Q: An arginine juts from a helix at one site on the target, a four helix bundle protein from Verrucomicrobiota. The starting design is a 73-residue minibinder.

Target: MNAPKPLGKVNSYRDLVVWQKSRSLAIDTYRLCMSPHFERHRGLADQIMRSAISIPSNIAEGDERGTNKDALRFLLIARGSLAELETQLGIAEAVGIMDRITGGQMMVQLDEVARLLGGTIKMRKSREEN

Starting design: DKEIEKALDKIYEDHKKEIKEPVKKGKLNAKKALAKLGKKMQAYFKENGLDVDKLNEYWDKYEKELNKFVAEQ

Computed backbone of the complex, before any changes:
Amino acid sequence: MNAPKPLGKVNSYRDLVVWQKSRSLAIDTYRLCMSPHFERHRGLADQIMRSAISIPSNIAEGDERGTNKDALRFLLIARGSLAELETQLGIAEAVGIMDRITGGQMMVQLDEVARLLGGTIKMRKSREEN
Amino acid sequence: DKEIEKALDKIYEDHKKEIKEPVKKGKLNAKKALAKLGKKMQAYFKENGLDVDKLNEYWDKYEKELNKFVAEQ
Repeated sequence: MNAPKPLGKVNSYRDLVVWQKSRSLAIDTYRLCMSPHFERHRGLADQIMRSAISIPSNIAEGDERGTNKDALRFLLIARGSLAELETQLGIAEAVGIMDRITGGQMMVQLDEVARLLGGTIKMRKSREEN
Repeated sequence: DKEIEKALDKIYEDHKKEIKEPVKKGKLNAKKALAKLGKKMQAYFKENGLDVDKLNEYWDKYEKELNKFVAEQ
């Protein structure tokens, strides 16, 4: 069990915008997968939900680790899950499970998380290279 | 039908006014503007007890017009 972070000057993962946005993406994705459109597609829905939840989970775990190297490792796992999610949602749209209006909204959220995650990974990498 | 289209036209015109300055300043692109518009129109359907999937029947018009509007800014 990890020790609680000190009070006062703690950079909790809950303060990270990338975590906040990835959590919102996961919640919105879960709600989408529970809609009638996915009623006959529970296998794909389960995969999508697992991918979506994995993103904020790995960001949080990386932030709780004590080293930059471990943090980076979990951020890269989160990026992999984001690519999985994008692929799976794209398939859902292509086969008509999800309409393109909703698909466009999900893509905006995905792109935002991707940008934030990329920036976070770049920052962590620059710490190791210097 | 005509009442829906009239309501959607108003939502669209108000949306253009809202996004004009952010788009000019590069703070909002067409993709984001469309996503925001889609949410507003979906909300209208939900709030009025309409089948949200019916929005797809009207969407092509607004998508084309908004992309053009954003490109012109």

How do the two meet?

A: That arginine, target R100, forms salt bridges with D60 and E63 on binder helix 3, which also meets target H37 and I101. Binder helix 2 lies along target T102, Q105, V108 and D111. All structures and outcomes here are computed predictions, not measurements.

Q: Is the binder replacement A35L expected to enhance or reduce affinity?

A: It is expected to reduce it greatly. A35, on helix 2, rests against target Q105 and V108. With leucine, no reliable pose emerges, suggesting too little room for a larger side chain.

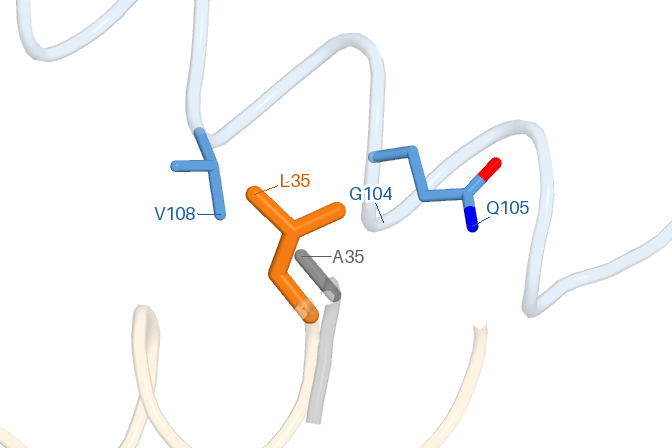
A35L beside target G104, Q105 and V108, with the old side chain gray, the new one orange and target residues blue. Dashes in these pictures mark polar contacts in a single prediction; the text follows the consensus of the predictions, so the two can differ.

Q: Does K36E compromise binding relative to the starting design?

A: No, it is a predicted improvement, and this variant becomes the best design so far. Neither side chain at this helix 2 position keeps steady contact with the target, so contacts do not explain why reversing the charge helps.

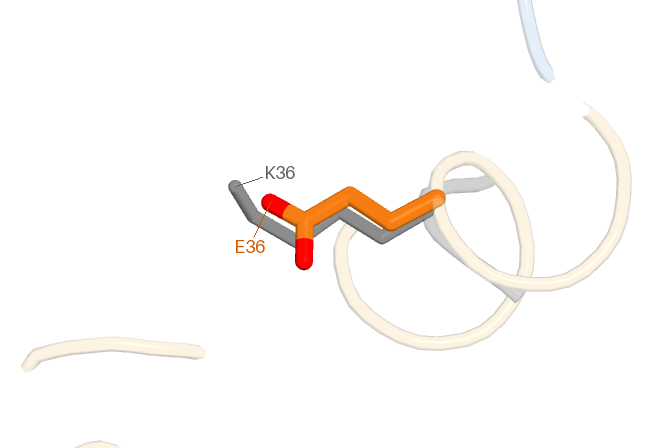
K36E, with no target residue near enough to draw.

Q: Should Q42L be considered a gain-of-binding variant?

A: No, it is predicted to lose binding heavily. Q42, on helix 2, hydrogen-bonds to target T102 and Q105. Leucine's side chain cannot make those bonds, which may be why the binder's placement becomes uncertain.

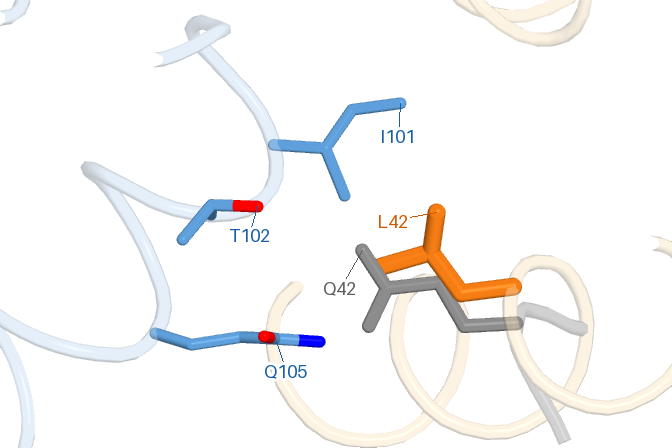
Q42L beside target I101, T102 and Q105.

Q: Does Q42K strengthen binding to the target?

A: No, modelled binding gets much weaker. Lysine keeps the hydrogen bond to target T102 and leans on I101, but loses the bond to Q105. Binder K39 also leaves Q105. New contacts, from binder K31 to target V108 and from the A35 backbone to Q105, apparently do not compensate.

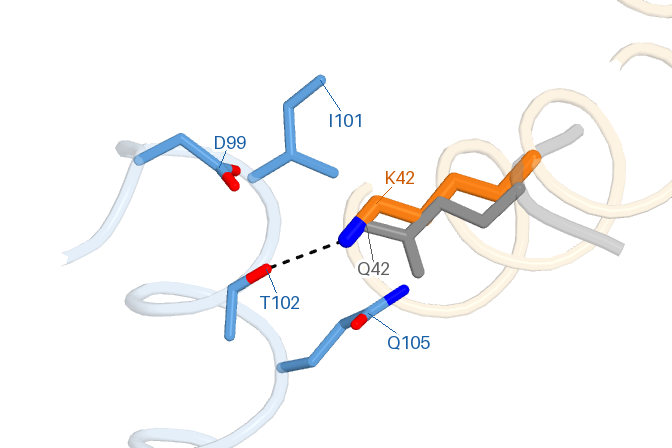
Q42K beside target D99, I101, T102 and Q105.

Q: What is the verdict on A35Y: tighter, looser or the same?

A: Far looser, as predicted. Alanine's fit against target Q105 and V108 gives way to a complex with no dependable arrangement. The ring, like leucine, is probably too bulky.

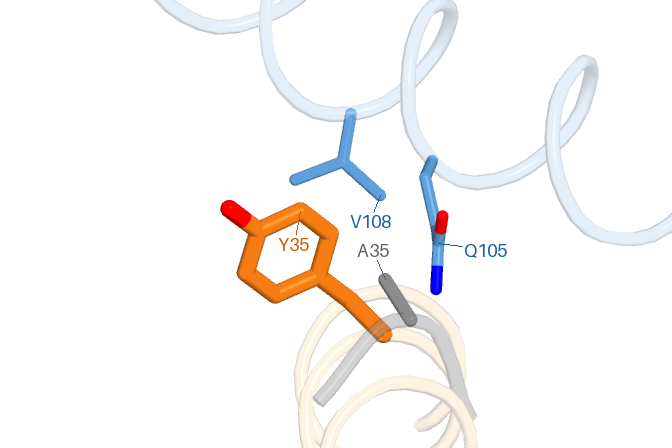
A35Y beside target Q105 and V108.

Q: Is K31R expected to enhance or reduce affinity?

A: It is expected to enhance it, and it joins K36E in the best design so far. K31, on helix 2, pairs with target D111 in the starting design, but only grazes V108 and D111 once K36E is present. Arginine makes a salt bridge with D111, perhaps because its broad charged tip reaches the carboxylate more easily.

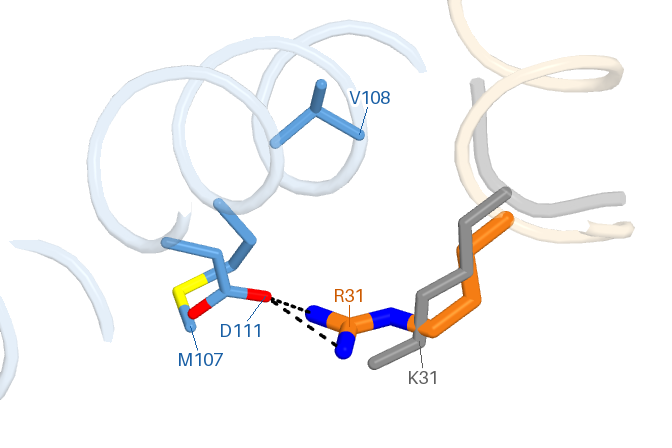
K31R beside target M107, V108 and D111.

Q: Does D53N compromise binding relative to the best design so far?

A: Yes, severely, according to the prediction. D53, on helix 3, hydrogen-bonds to target H37 while sitting near the negative D99. Asparagine removes that like-charge pairing but only brushes either residue, and binder N56 loses its packing against D99. The bond to histidine seems to outweigh any repulsion.

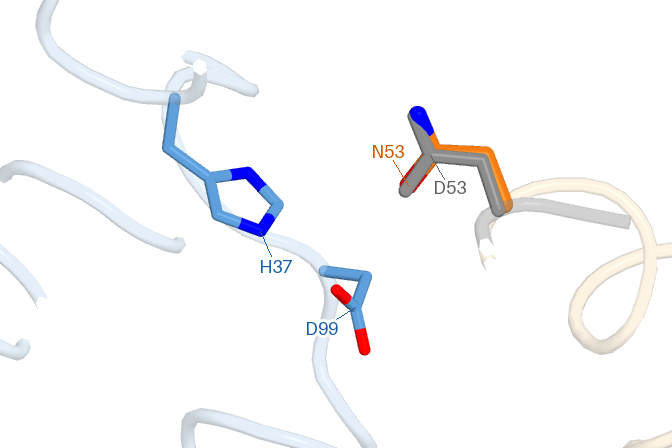
D53N beside target H37 and D99.

Q: Should A35G count as a gain-of-binding variant?

A: No, the computed loss is large, and the binder finds no convincing pose. Glycine removes the methyl group that touches target Q105 and V108, and it can also loosen a helix. With smaller and larger residues both faring badly, alanine appears to match the space.

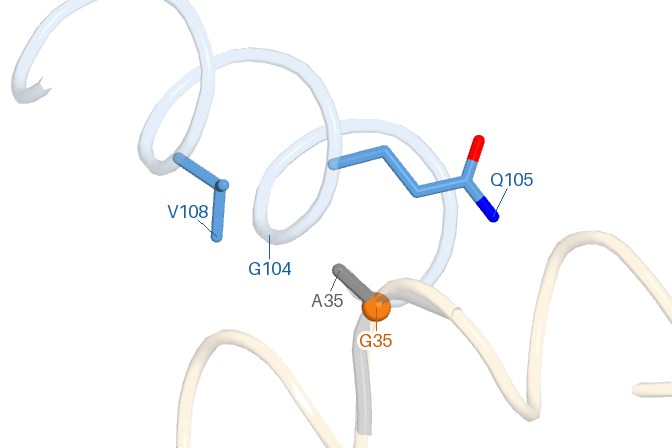
A35G laid onto the earlier design's pose, beside target G104, Q105 and V108.

Q: Does Q42L strengthen binding now that K31R is present?

A: No, predicted binding again gets much weaker. The side chain cannot hydrogen-bond to target T102 and Q105, and the pose is once more unreliable. R31 does not rescue it.

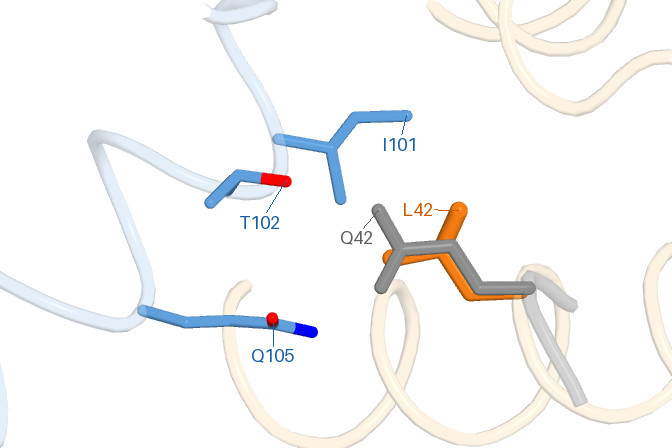
Q42L with target I101, T102 and Q105.

Q: Is binding tighter, looser or the same with L28I?

A: About the same in the prediction, so L28 stays. Neither of these similar hydrophobic side chains holds a contact with the target from this binder loop.

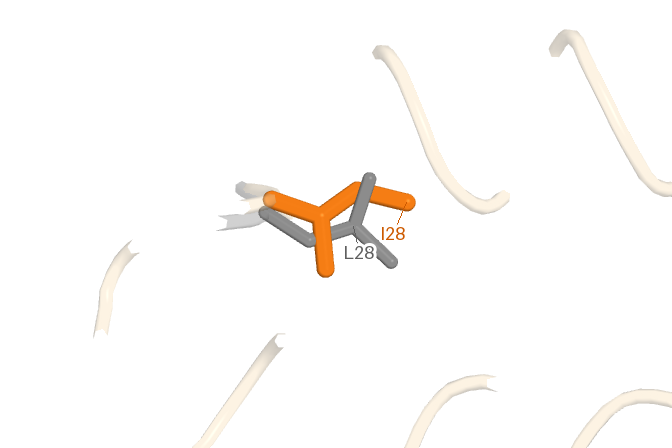
L28I, with no target residue within drawing range.

Q: Is K25E expected to enhance or reduce affinity?

A: It is expected to do neither to any clear degree, and is not kept. This charge reversal lies on helix 1, where neither lysine nor glutamate steadily engages the target.

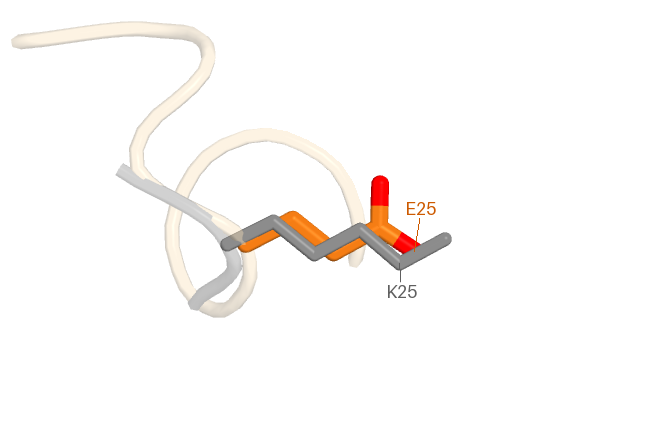
K25E, with no target residue close enough to show.

Q: Does K32Q compromise binding?

A: No, it improves modelled binding and is carried forward with K36E and K31R. On helix 2, lysine and glutamine both lie against target V108, so the contacts leave the gain unexplained. One possibility is that a neutral side chain sits more comfortably beside valine.

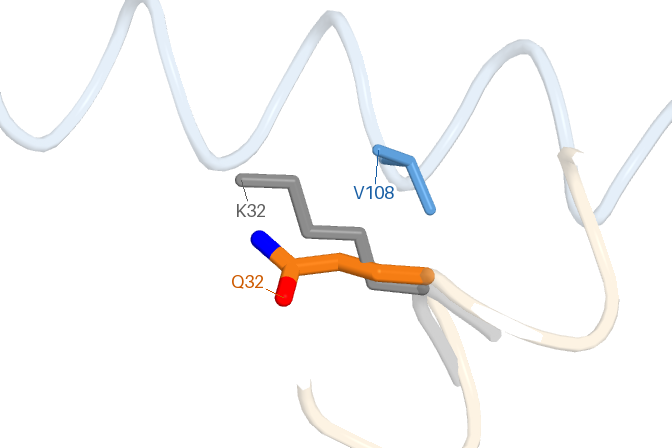
K32Q beside target V108.

Q: Should E63D be considered a gain-of-binding variant?

A: No, it loses a great deal of predicted binding. Both acids form a salt bridge from helix 3 to target R100, so the pairing alone does not account for this. Aspartate is one carbon shorter and may reach the arginine only with poorer geometry.

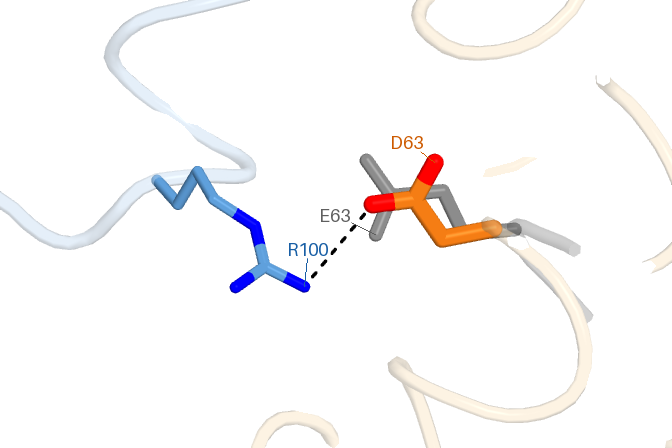
E63D beside target R100.

Q: Does W59D strengthen binding?

A: No, computed binding gets far weaker. W59, on helix 3, lies against target I101, whereas the aspartate variant cannot be placed with confidence. A small, charged side chain is presumably a poor substitute for a broad ring over a hydrophobic residue.

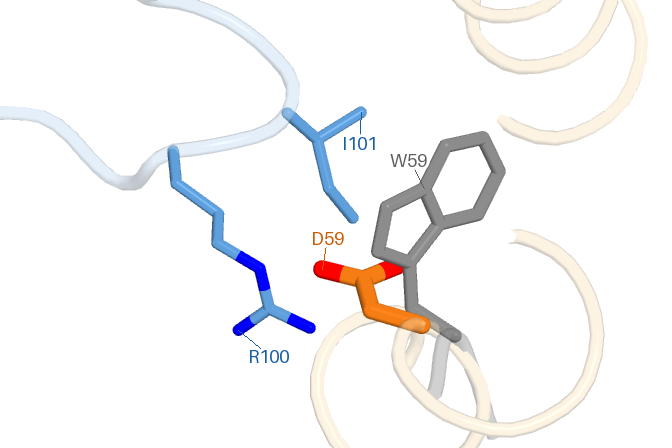
W59D laid onto the earlier design's pose, beside target R100 and I101.

Q: What is the verdict on Q42K with R31 and Q32 in place: tighter, looser or the same?

A: Much looser, by prediction. This time lysine hydrogen-bonds to both target T102 and Q105 and touches I101, while binder R31 gains contact with target M107. Keeping both bonds is therefore not enough. In both Q42K variants binder K39 loses its packing on Q105, so lysine's length or charge may disturb its neighbour.

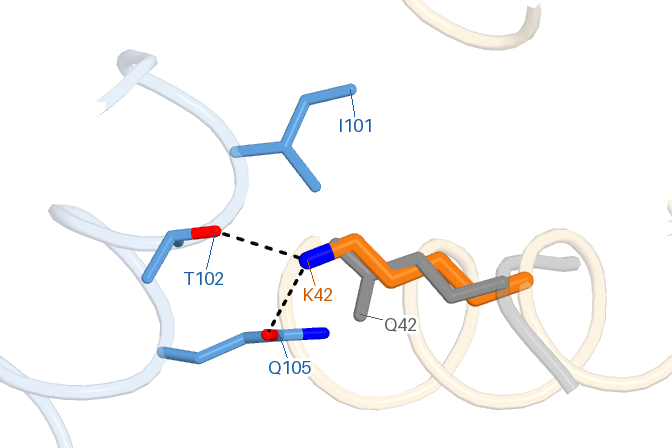
Q42K with target I101, T102 and Q105.

Q: Is E57D expected to enhance or reduce affinity?

A: Neither; expected affinity is about level, and E57 stays. This is the same shortening as E63D, also on helix 3, but here neither acid has a steady partner on the target.

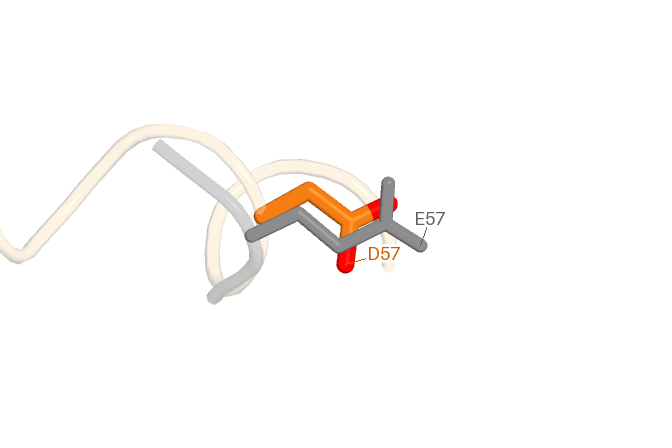
E57D, with no target residue near enough to draw.

Q: Does Y12L compromise binding?

A: No, its predicted binding roughly matches the best design so far, which keeps Y12. Neither the ring nor leucine makes lasting contact with the target from helix 1.

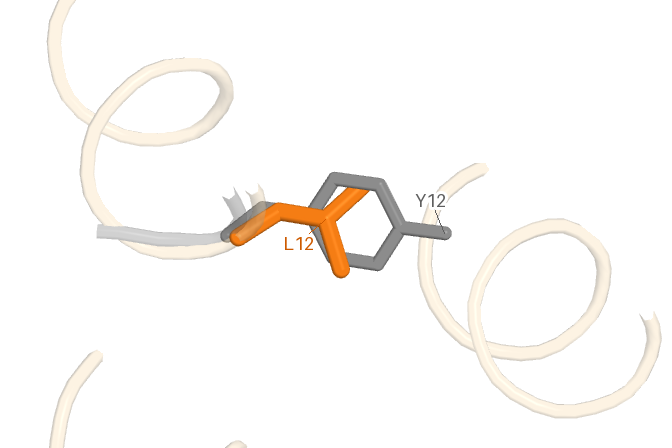
Y12L, with no target residue close enough to show.

Q: Should K39D count as a gain-of-binding variant?

A: No, it is predicted to lose binding. K39, on helix 2, rests against target Q105. Aspartate hydrogen-bonds to Q105 instead, and binder R31 picks up target M107, but binder Q42 loses its bond to T102. That exchange appears to cost more than it returns.

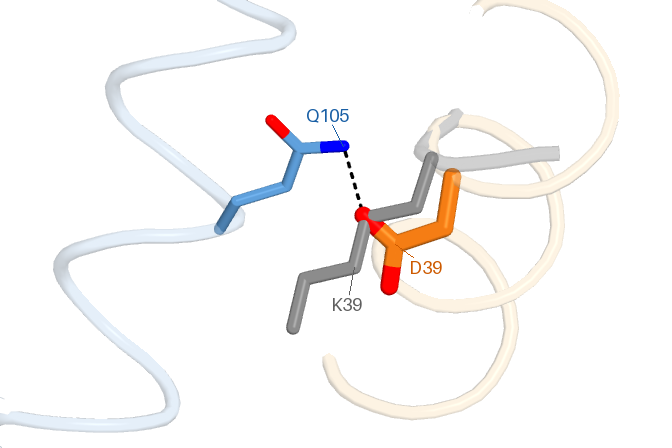
K39D beside target Q105.

Q: Which design is best overall?

A: K31R+K32Q+K36E, which is predicted to bind far better than the start and has a confidently modelled interface.

Final design: DKEIEKALDKIYEDHKKEIKEPVKKGKLNARQALAELGKKMQAYFKENGLDVDKLNEYWDKYEKELNKFVAEQ

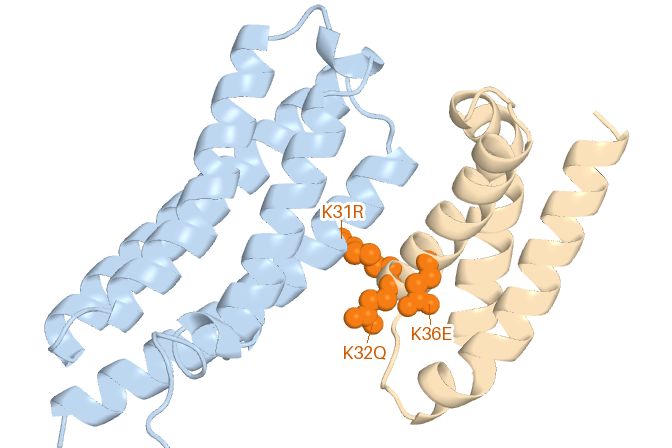
The whole final complex, with the target pale blue, the binder pale orange and the side chains that differ from the start as orange spheres.

Q: What does this target want from a binder?

A: On binder helix 2, the predictions favor arginine at 31 for target D111, glutamine at 32 against V108, and alanine at 35 in the tight space by Q105 and V108. They also favor lysine at 39 against Q105, and glutamine at 42 bonding to T102 and Q105. Glutamate at 36 helps without a steady contact.

On helix 3, they favor aspartate at 53 for target H37, tryptophan at 59 over I101, and glutamate at 63 for R100. Binder L55, N56 and D60 add contacts with target I101, D99 and R100 respectively, though no variant tests them.

The predictions argue against bulk or glycine at 35, leucine or lysine at 42, asparagine at 53, and aspartate at 39, 59 or 63. Even a replacement that keeps a salt bridge or adds a hydrogen bond can lower predicted binding, so side-chain length and the effect on neighbours seem to matter alongside the bond itself.